# Designing a minibinder against a Bacillaceae sugar phosphate isomerase

The target was a sugar phosphate isomerase from Bacillaceae.

Target sequence: MRLGYQTNTWGGVVGHPAGVTSIKDLYYLANGSTEEALKDIAEAGYEGFEIFDGNLMQYKSNKEEFKELLEKYKLTLIGVYTGGNFIYPDVLQEELAKIEEVAAFAAELGARHLVIGGGAVRSAGILESDFEDLGKALDQVKEIAEKHGLIPTYHPHLGTTVEAPEQLDKLMPLTTIGLCPDTAHIEAGGGDPVEVVRKYADRIKYIHFKDYADGEFLPLGKGHQKFDEMISLLNEAGYDDWITVELDSYDVPKQGAEISRSFLSSFEK

Starting binder sequence: MKLPDISKKELEQIAEDVAKNLDPFPIQEVLYHLFKRAAENPDKKIYLELARKEVKEFYEKTGNPFLKEILEEI

Predicted structure:
């Protein structure tokens, strides 16, 4: 297994109390030091990392500094997390332009994956037409990502157009983009992460592992999720890409990363 | 008592007040983004038009006096 970690734990994120979204300056942004995150991730025993678009784009005018961090800590840049509202047609072109700027820079730095969050929820709630608009927007994102040699995936999330498994079932036939499930957000949204992985195994091109129990997002092994079953299903489907651990907040981020890494060691035997 | 024009600084302040004073998710994030985009794109009025539409609709559903204050400003 190739194991990675999301840097968003370091410094916390702006927005939702559970740390599920950052809305600073129209980018996803963690408030911590990227170098501190990379150091801790490497020392915890991971081979790669995923980063929020805002944290990556801080290096736009100094990309050599970012390349030096990759070399110093011997980490692979797995991918970048970006997104948009997608369901307002008059705004979509500016969202796609931002996503392309992020994709181009991430690809220049050696990223493999473009991870797409978002999909707005209106004041009126979720309209049936929102799934069609989201699907069309995600197909355009897919075209952008593939132009830059990236693998695009949509990441369902609490508080977006696609929170529950029924909403995921409405979206996926309306788009050709791949899926990046988050195992804890699926459960928090009322789904069974094992069954989502089973159902969408041929659409999963990237995955976030996050544990869950009693309404809390937890390091792997501290919740109740069946990662052994999900790993078996991914293997049966021929999945041979990164497994990226994500934990949106933790009192000591390095300890959260170490707990999850230790848990995953039981699957390497 | 609406202002005849709304400045970039006022739009930025509205976005920050939204982030501070609404439940953080999901409409809070949408409104934050629309007001920030309106502030950054003063020649493209669609962002403010969308923001006003969403604030008005959310106020009609909730009666939240913070949203009423925003509507009177924009």
């Amino acid at each position: 297994m190739r194991l990675g970690y999301q840097t968003n734990t370091w410094g916390g994120v702006v927005g939702h109390p559970a740390g599920v979204t950052s809305i600073k300056d129209l980018y996803y942004l963690a408030n911590g030091s990227t170098e501190e995150a990379l150091k801790d991730i490497a020392e915890a025993g991971y081979e790669g990392f995923e980063i929020f678009d805002g944290n990556l784009m801080q290096y736009k005018s100094n990309k050599e500094e970012f390349k030096e961090l990759l070399e110093k800590y011997k980490l692979t840049l797995i991918g970048v997390y970006t997104g948009g509202n997608f369901i307002y047609p008059d705004v979509l072109q500016e969202e796609l332009a931002k996503i392309e700027e992020v994709a181009a820079f991430a690809a220049e730095l050696g990223a493999r994956h473009l991870v797409i969050g978002g999909g707005a929820v209106r004041s009126a709630g979720i309209l049936e037409s929102d799934f069609e608009d989201l699907g069309k927007a995600l197909d355009q994102v897919k075209e952008i990502a593939e132009k830059h040699g990236l693998i695009p995936t949509y990441h369902p999330h609490l508080g977006t157009t696609v929170e529950a498994p029924e909403q995921l079932d409405k979206l996926m036939p309306l788009t050709t983009i791949g899926l990046c499930p988050d195992t804890a957000h699926i459960e928090a949204g009322g789904g069974d992460p094992v069954e989502v992985v089973r159902k969408y195994a041929d659409r999963i091109k990237y995955i976030h592992f996050k544990d869950y129990a009693d309404g809390e997002f937890l390091p792997l092994g501290k919740g109740h999720q069946k990662f052994d079953e999900m790993i078996s299903l991914l293997n049966e489907a021929g999945y041979d890409d990164w497994i990226t651990v994500e934990l949106d907040s933790y009192d000591v981020p390095k300890q959260g990363a170490e707990i999850s890494r230790s848990f995953l060691s039981s699957f390497e035997k | 008592m609406k202002l005849p024009d709304i400045s970039k600084k006022e739009l930025e302040q509205i976005a920050e007040d939204v982030a501070k004073n609404l439940d953080p998710f999901p409409i809070q994030e949408v409104l934050y983004h629309l007001f920030k985009r309106a502030a950054e794109n003063p020649d493209k009025k669609i962002y403010l038009e969308l923001a006003r539409k969403e604030v008005k609709e959310f106020y009609e559903k909730t009666g939240n006096p913070f949203l009423k204050e925003i509507l009177e400003e924009i």

All structures and effects on binding described here were computed, and none has been tested by experiment.

1. Introducing Arg37Lys + Tyr47Gly into the starting binder, the first template, sharply lowered its predicted affinity. The variant could not be placed reliably on the target. In the template, Arg37 on helix 2 had rested against target Leu26, while Tyr47 on helix 3 had covered target Val91 and hydrogen-bonded to Glu94. Lysine keeps arginine's charge, whereas glycine removes the whole side chain and tends to weaken a helix, so Tyr47Gly was the likelier cause.

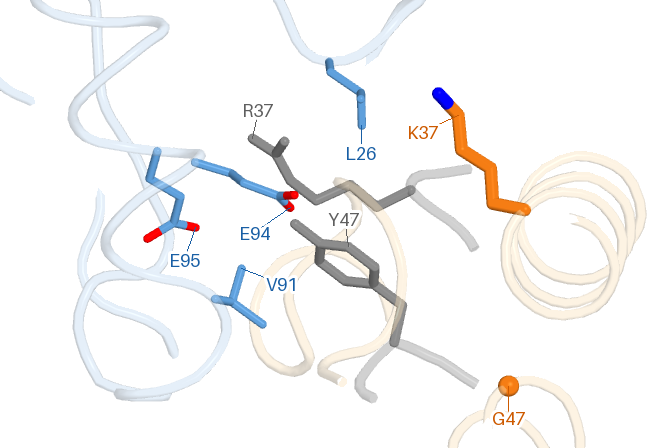
Arg37Lys + Tyr47Gly overlaid on the template's pose near target Leu26, Val91, Glu94 and Glu95, with old side chains gray, new ones orange and target residues blue. These views use one predicted model apiece and draw its polar contacts as dashes; the text follows the consensus of the predictions, so the two can differ.

2. Applied to the template, Phe25Gly + Glu54Asp was predicted to disfavor binding strongly. Again no dependable pose emerged. Binder Phe25 had lain against target His16 and Thr21, and binder Glu54 had hydrogen-bonded to target Tyr88 and Ser123. Aspartate is one methylene shorter than glutamate and may have failed to reach those partners, although the loss of the phenyl ring could also have contributed.

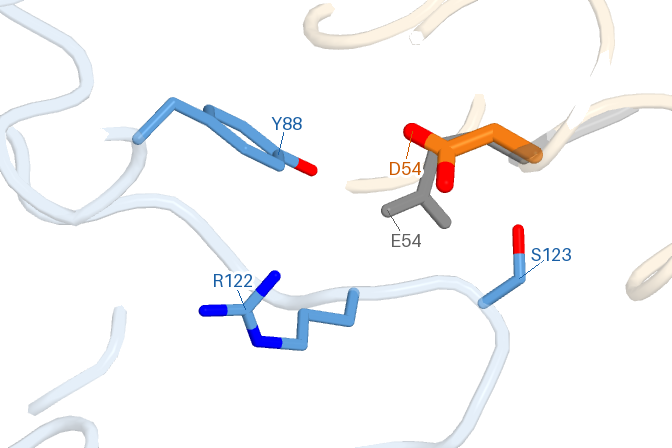
Glu54Asp overlaid on the template's pose, with target Tyr88, Arg122 and Ser123.

3. It would seem from the model that Phe25Pro + Gln28Arg left affinity higher, and this variant became the template. Binder Pro25 kept the contact with target His16 but gave up Thr21. Arg28 grazed target Gly15 and His16, where glutamine had made no lasting contact, and binder His33 lost touch with target Ile23. These contacts hardly explained the gain. Proline is often well suited to the beginning of a helix, so it may have steadied helix 2.

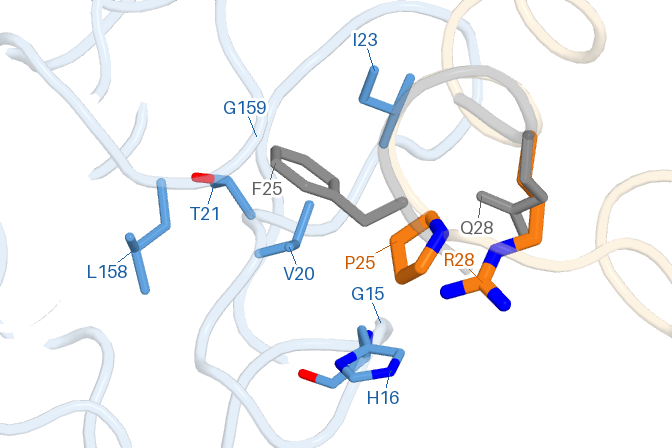
Phe25Pro + Gln28Arg, with target residues including Gly15, His16, Thr21 and Ile23.

4. A first look at Pro24His + His33Tyr + Leu34Phe suggested tighter predicted binding, and all three substitutions were carried forward. Binder His33 had touched target Leu26 and hydrogen-bonded to Asn85. The longer Tyr33 lay against both, reached Val91 and formed a hydrogen bond to Glu95. Binder Phe34 met target Tyr88, which leucine had not steadily engaged, while loop position 24 stayed out of contact. Elsewhere, target Arg122 lost its salt bridge to binder Glu54 and met Ile27 instead. The larger rings plausibly filled the interface better, though their separate shares were unknown.

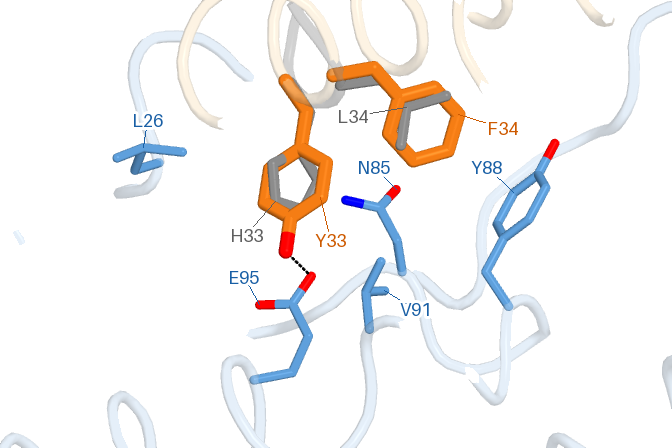
His33Tyr + Leu34Phe, with target Leu26, Asn85, Tyr88, Val91 and Glu95.

5. Introducing Ile46Val + Phe58Met kept predicted affinity about the same, so the template was retained. On helix 3, Val46 still touched target Asp90 and Met58 still touched target Ser123. Binder Glu29 picked up a contact with target Thr21. Both substituted sites apparently accepted another nonpolar side chain of similar or somewhat smaller size.

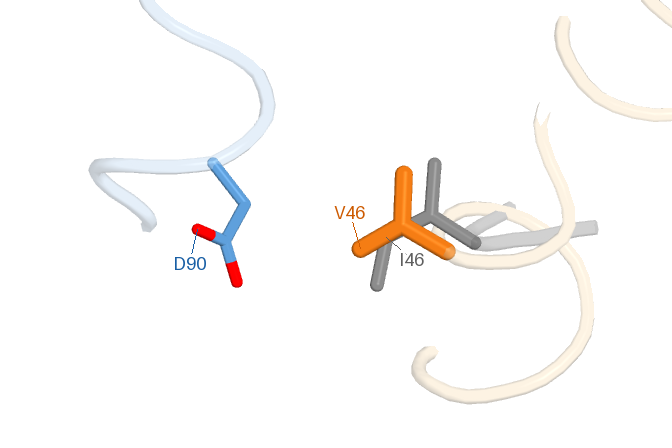
Ile46Val beside target Asp90.

6. Applied to the template, Ile27Ser + Glu54Arg strongly disfavored binding in the prediction. No credible pose remained. Binder Ile27 had sat against target Arg122 and Ser123, a surface that small, polar serine would cover poorly. Arginine at binder position 54 could not accept hydrogen bonds through its side chain as glutamate did, and it would bring positive charge near target Arg122. Either change might have dislodged this loop of the target.

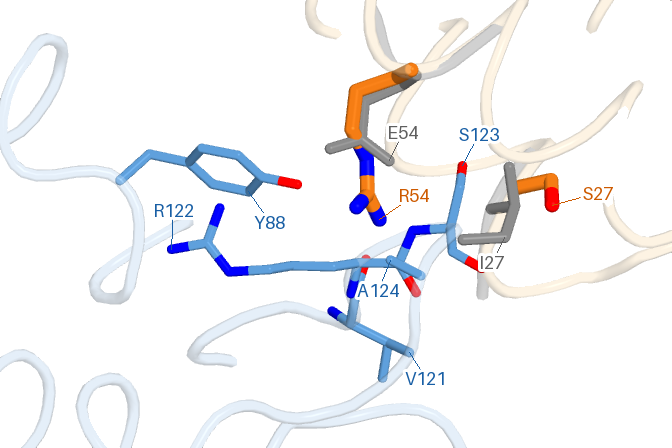
Ile27Ser + Glu54Arg overlaid on the template's pose, with target Tyr88 and Val121 through Ala124.

7. The model left affinity much lower with Arg37Lys + Glu54Ala. This time the complex could be inspected. Binder Lys37 preserved the contact with target Leu26 and added a salt bridge to Glu94. Ala54, by contrast, only brushed target Ser123, and the hydrogen bonds from this position to Tyr88 and Ser123 were gone. Because the lysine looked well accommodated, the missing glutamate was the more convincing explanation.

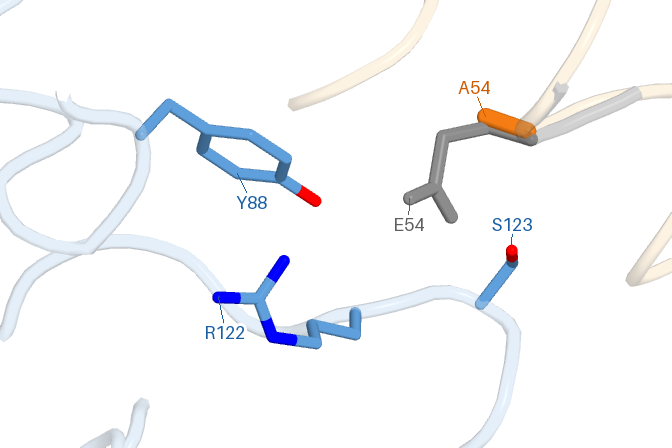
Glu54Ala, with target Tyr88, Arg122 and Ser123.

8. On assessment, Glu29Ser + Ile46Leu was predicted to help binding, and it became the new template. Binder Glu29 had leaned on target Ile23, whereas Ser29 hydrogen-bonded to both the side chain and the backbone of target Ser22. Leu46 kept isoleucine's contact with target Asp90. Binder Tyr32 gained target Val14, and Tyr33 and Lys36 settled against target Asp25, although binder Lys44 lost its salt bridge to target Glu94. A short hydroxyl side chain may have let helix 2 fit more snugly against the target loop.

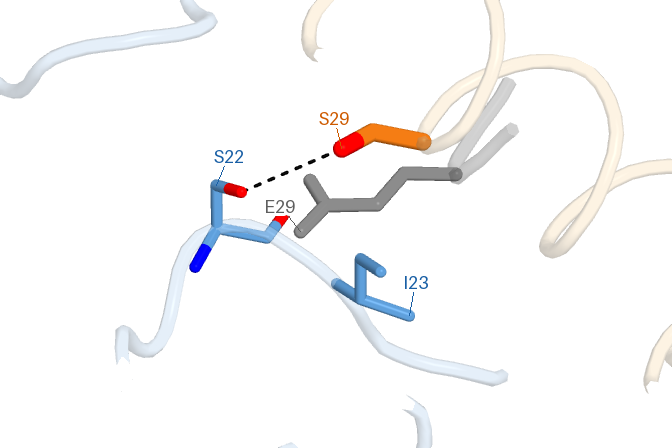
Glu29Ser, with target Ser22 and Ile23.

9. Introducing Leu46Ala + Tyr47Ser + Glu54Asp greatly reduced predicted affinity. The model found no trustworthy placement. All three substitutions shortened helix 3 side chains: Leu46 had met target Asp90, Tyr47 had engaged Val91 and Glu94, and Glu54 had bonded to Tyr88 and Ser123. Serine retains a hydroxyl and aspartate a carboxylate, but the same chemical groups were probably of little use without the same reach.

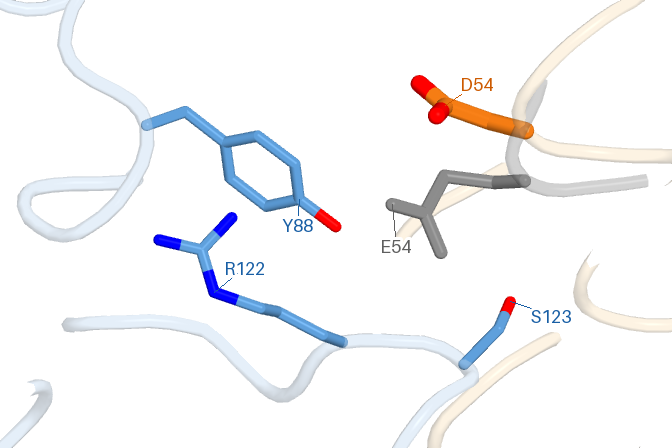
Glu54Asp overlaid on the template's pose, beside target Tyr88, Arg122 and Ser123.

10. Applied to the template, Ala19Arg + Tyr33Glu was expected to disfavor binding. Ala19, on helix 1, had touched target Gly15, and its replacement put a positive charge near target Lys24. Binder Glu33 touched target Leu26 and hydrogen-bonded to Asn85, but lost Val91 and faced Glu95 with a like charge. Binder Lys36 gained a salt bridge to target Asp25, while Ser29 lost its bond to target Ser22 and Val30 left target Tyr88 and Ala120. Charge repulsion at either substituted site could have contributed.

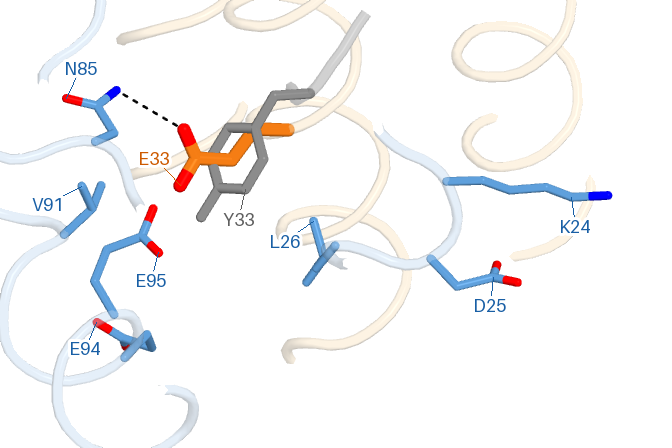
Tyr33Glu, with target residues including Leu26, Asn85, Val91 and Glu95.

11. It appeared that Leu46Phe + Leu50Gly + Glu54Tyr left modelled affinity far lower. The pose was too uncertain to interpret. Binder Leu46 had contacted target Asp90, and Leu50 had only skimmed Asp90 and Val91, but glycine in its place could have loosened helix 3. A bulky tyrosine was also unlikely to reproduce the hydrogen bonds from Glu54 to target Tyr88 and Ser123.

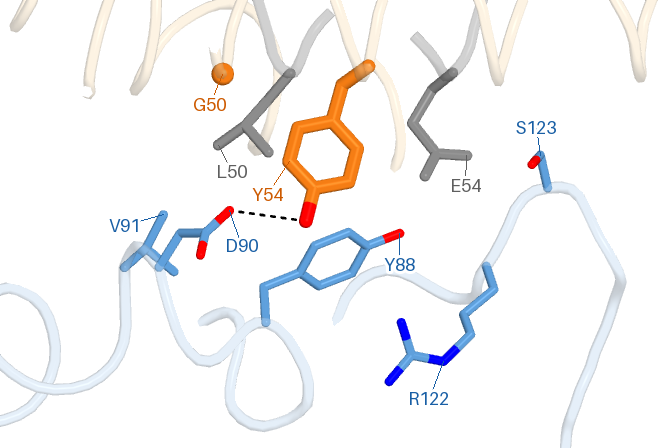
Leu50Gly + Glu54Tyr, with target Tyr88, Asp90, Val91, Arg122 and Ser123.

12. A check of Pro26Ile + Arg28Thr pointed to a large predicted loss of binding. Binder Ile26 touched target Val121 and Gly159, just as proline had. Arg28 lay along target Ile23 in this template, and the shorter threonine made no lasting contact. Binder Ile27, Ser29 and Val30 also lost their interactions with target Arg122, Ser22 and Ala120, respectively. Two β-branched residues may have disturbed the beginning of helix 2.

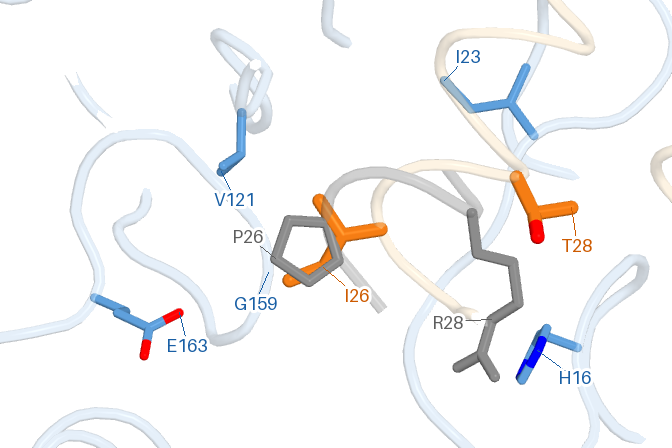
Pro26Ile + Arg28Thr, with target His16, Ile23, Val121, Gly159 and Glu163.

13. Introducing Tyr33Phe + Phe58Trp lowered computed affinity. Binder Phe33 still lay against target Asn85, Val91 and Glu95, but without a hydroxyl it could not hydrogen-bond to Glu95. Trp58 kept the contact with target Ser123. The binder shifted, with Ser29 losing its bond to target Ser22 and Tyr32 leaving target Val14 and Lys24. The result suggested a role for the hydroxyl, though the bulkier tryptophan might equally have moved the binder.

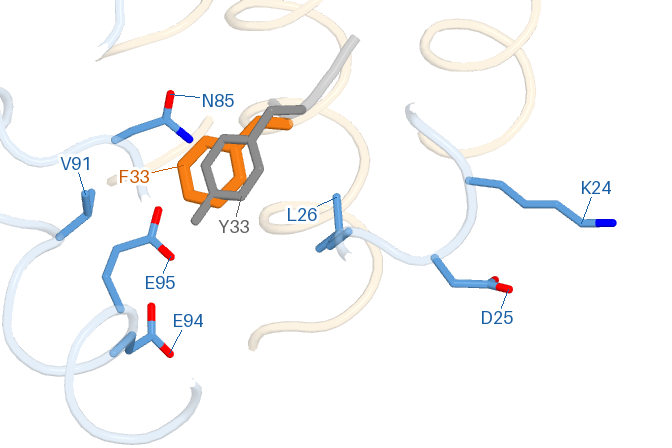
Tyr33Phe, with target residues including Asp25, Asn85, Val91 and Glu95.

14. Applied to the template, Arg28Leu + Leu50Arg weighed heavily against predicted binding. Binder Leu28 lost the contact with target Ile23. Arg50 did more than the marginal leucine, meeting target Tyr88 and forming a salt bridge with Asp90, but it also approached the positive Arg122. The pose moved, and binder Ile27, Ser29 and Val30 lost the same interactions as in variant 12. New contacts, including one from binder Phe34 to target Val91, evidently did not compensate.

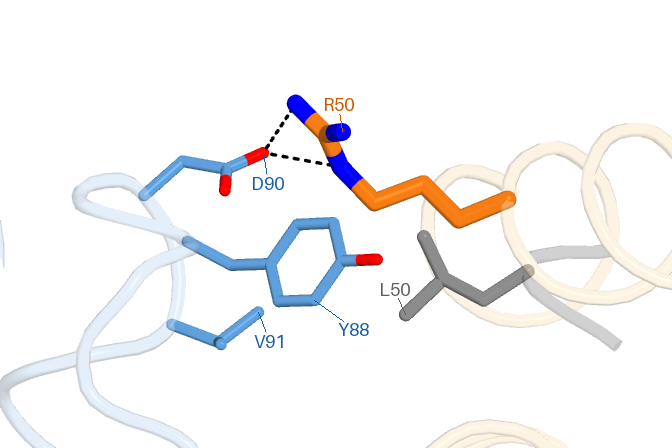
Leu50Arg, with target Tyr88, Asp90 and Val91.

15. It would seem that Arg28Pro + Glu57Ala left predicted affinity much lower. Binder Glu57 had been peripheral, just grazing target Ser123 and Ala124, and alanine still grazed Ser123. Pro28 abandoned target Ile23 for faint contacts with Val121 and Ser123. As the binder shifted, Pro26 lost target Val121 and Gly159, and Ile27 lost Arg122. Another proline, further into helix 2, may have distorted it.

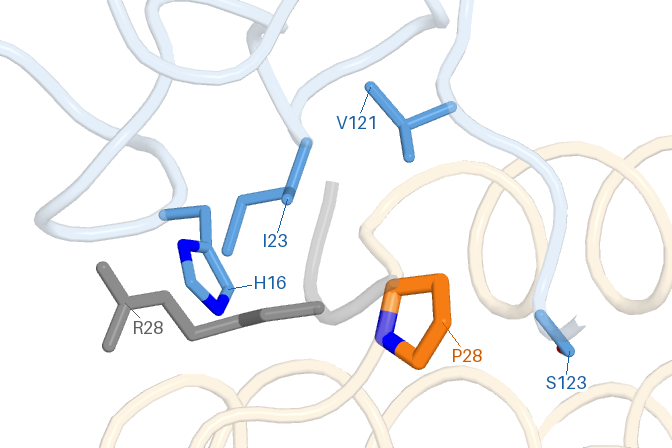
Arg28Pro, with target His16, Ile23, Val121 and Ser123.

16. In the model, Ala19Ile + Leu50Ala seemed to hurt binding. Binder Ile19 touched target Ile23 instead of Gly15, and Ala50 kept only a faint contact with target Val91. Binder Tyr33 gained a hydrogen bond to target Lys98, but Pro26 left target Val121 and Gly159, and Ser29 lost its bond to Ser22. Extra bulk at position 19 may have nudged helix 2 out of place, although the smaller residue at position 50 could also have mattered.

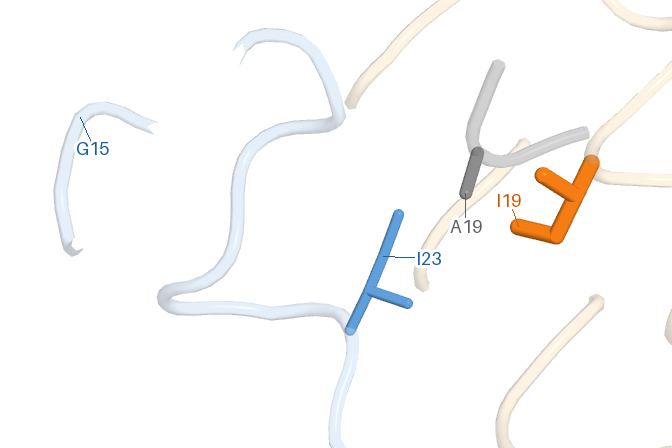
Ala19Ile, with target Gly15 and Ile23.

17. Introducing Ala19Gln + Pro26Leu lowered predicted affinity substantially. Binder Gln19 traded target Gly15 for glancing contacts with Val14 and Ile23, and Leu26 kept target Gly159 but lost Val121. Binder Ser29, Val30 and Tyr32 lost their interactions with target Ser22, Ala120 and Val14, respectively, while Lys44 regained its salt bridge to target Glu94. Both substituted positions appeared to suit compact residues better.

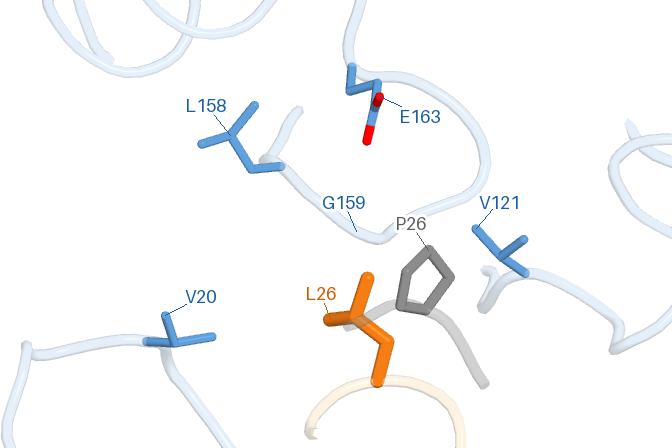
Pro26Leu, with target Val20, Val121, Leu158, Gly159 and Glu163.

The best design overall was variant 8, which carried Pro24His + Phe25Pro + Gln28Arg + Glu29Ser + His33Tyr + Leu34Phe + Ile46Leu. It was predicted to bind far better than the starting design, and its interface was modelled with confidence.

Final binder sequence: MKLPDISKKELEQIAEDVAKNLDHPPIRSVLYYFFKRAAENPDKKLYLELARKEVKEFYEKTGNPFLKEILEEI

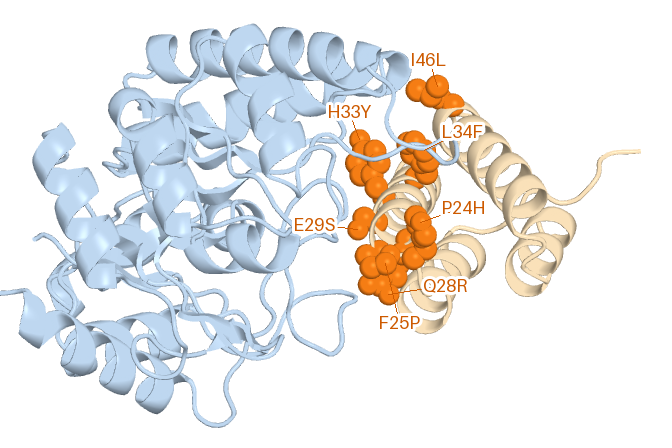
The whole final complex, with the target pale blue, the binder pale orange and the side chains that differ from the start shown as orange spheres.

Every variant combined substitutions, so the preferences of individual positions remained inferences. On binder helix 3, the predictions most consistently favored Glu54, with the length and carboxylate to hydrogen-bond to target Tyr88 and Ser123. Variants with aspartate, alanine, arginine or tyrosine there all fared far worse. They also favored Tyr47 against target Val91 and Glu94, and tolerated a medium-sized nonpolar residue at positions 46 and 58.

On binder helix 2, the predictions favored prolines at 25 and 26, the latter against target Val121 and Gly159, followed by Ile27 against Arg122 and Ser123, a long Arg28 along Ile23 and a small Ser29 bonding to Ser22. Further along, they favored Val30 and Phe34 against target Tyr88, Tyr33 reaching Glu95 with its hydroxyl, and a positive residue at 37 near Asp25 and Glu94.

The predictions argued against enlarging binder Ala19, replacing Leu50 with a tiny or charged residue, putting glycine in the helices, and placing like charges beside target Lys24, Glu95 or Arg122. A new salt bridge was not enough when the established hydrogen bonds and close packing were lost.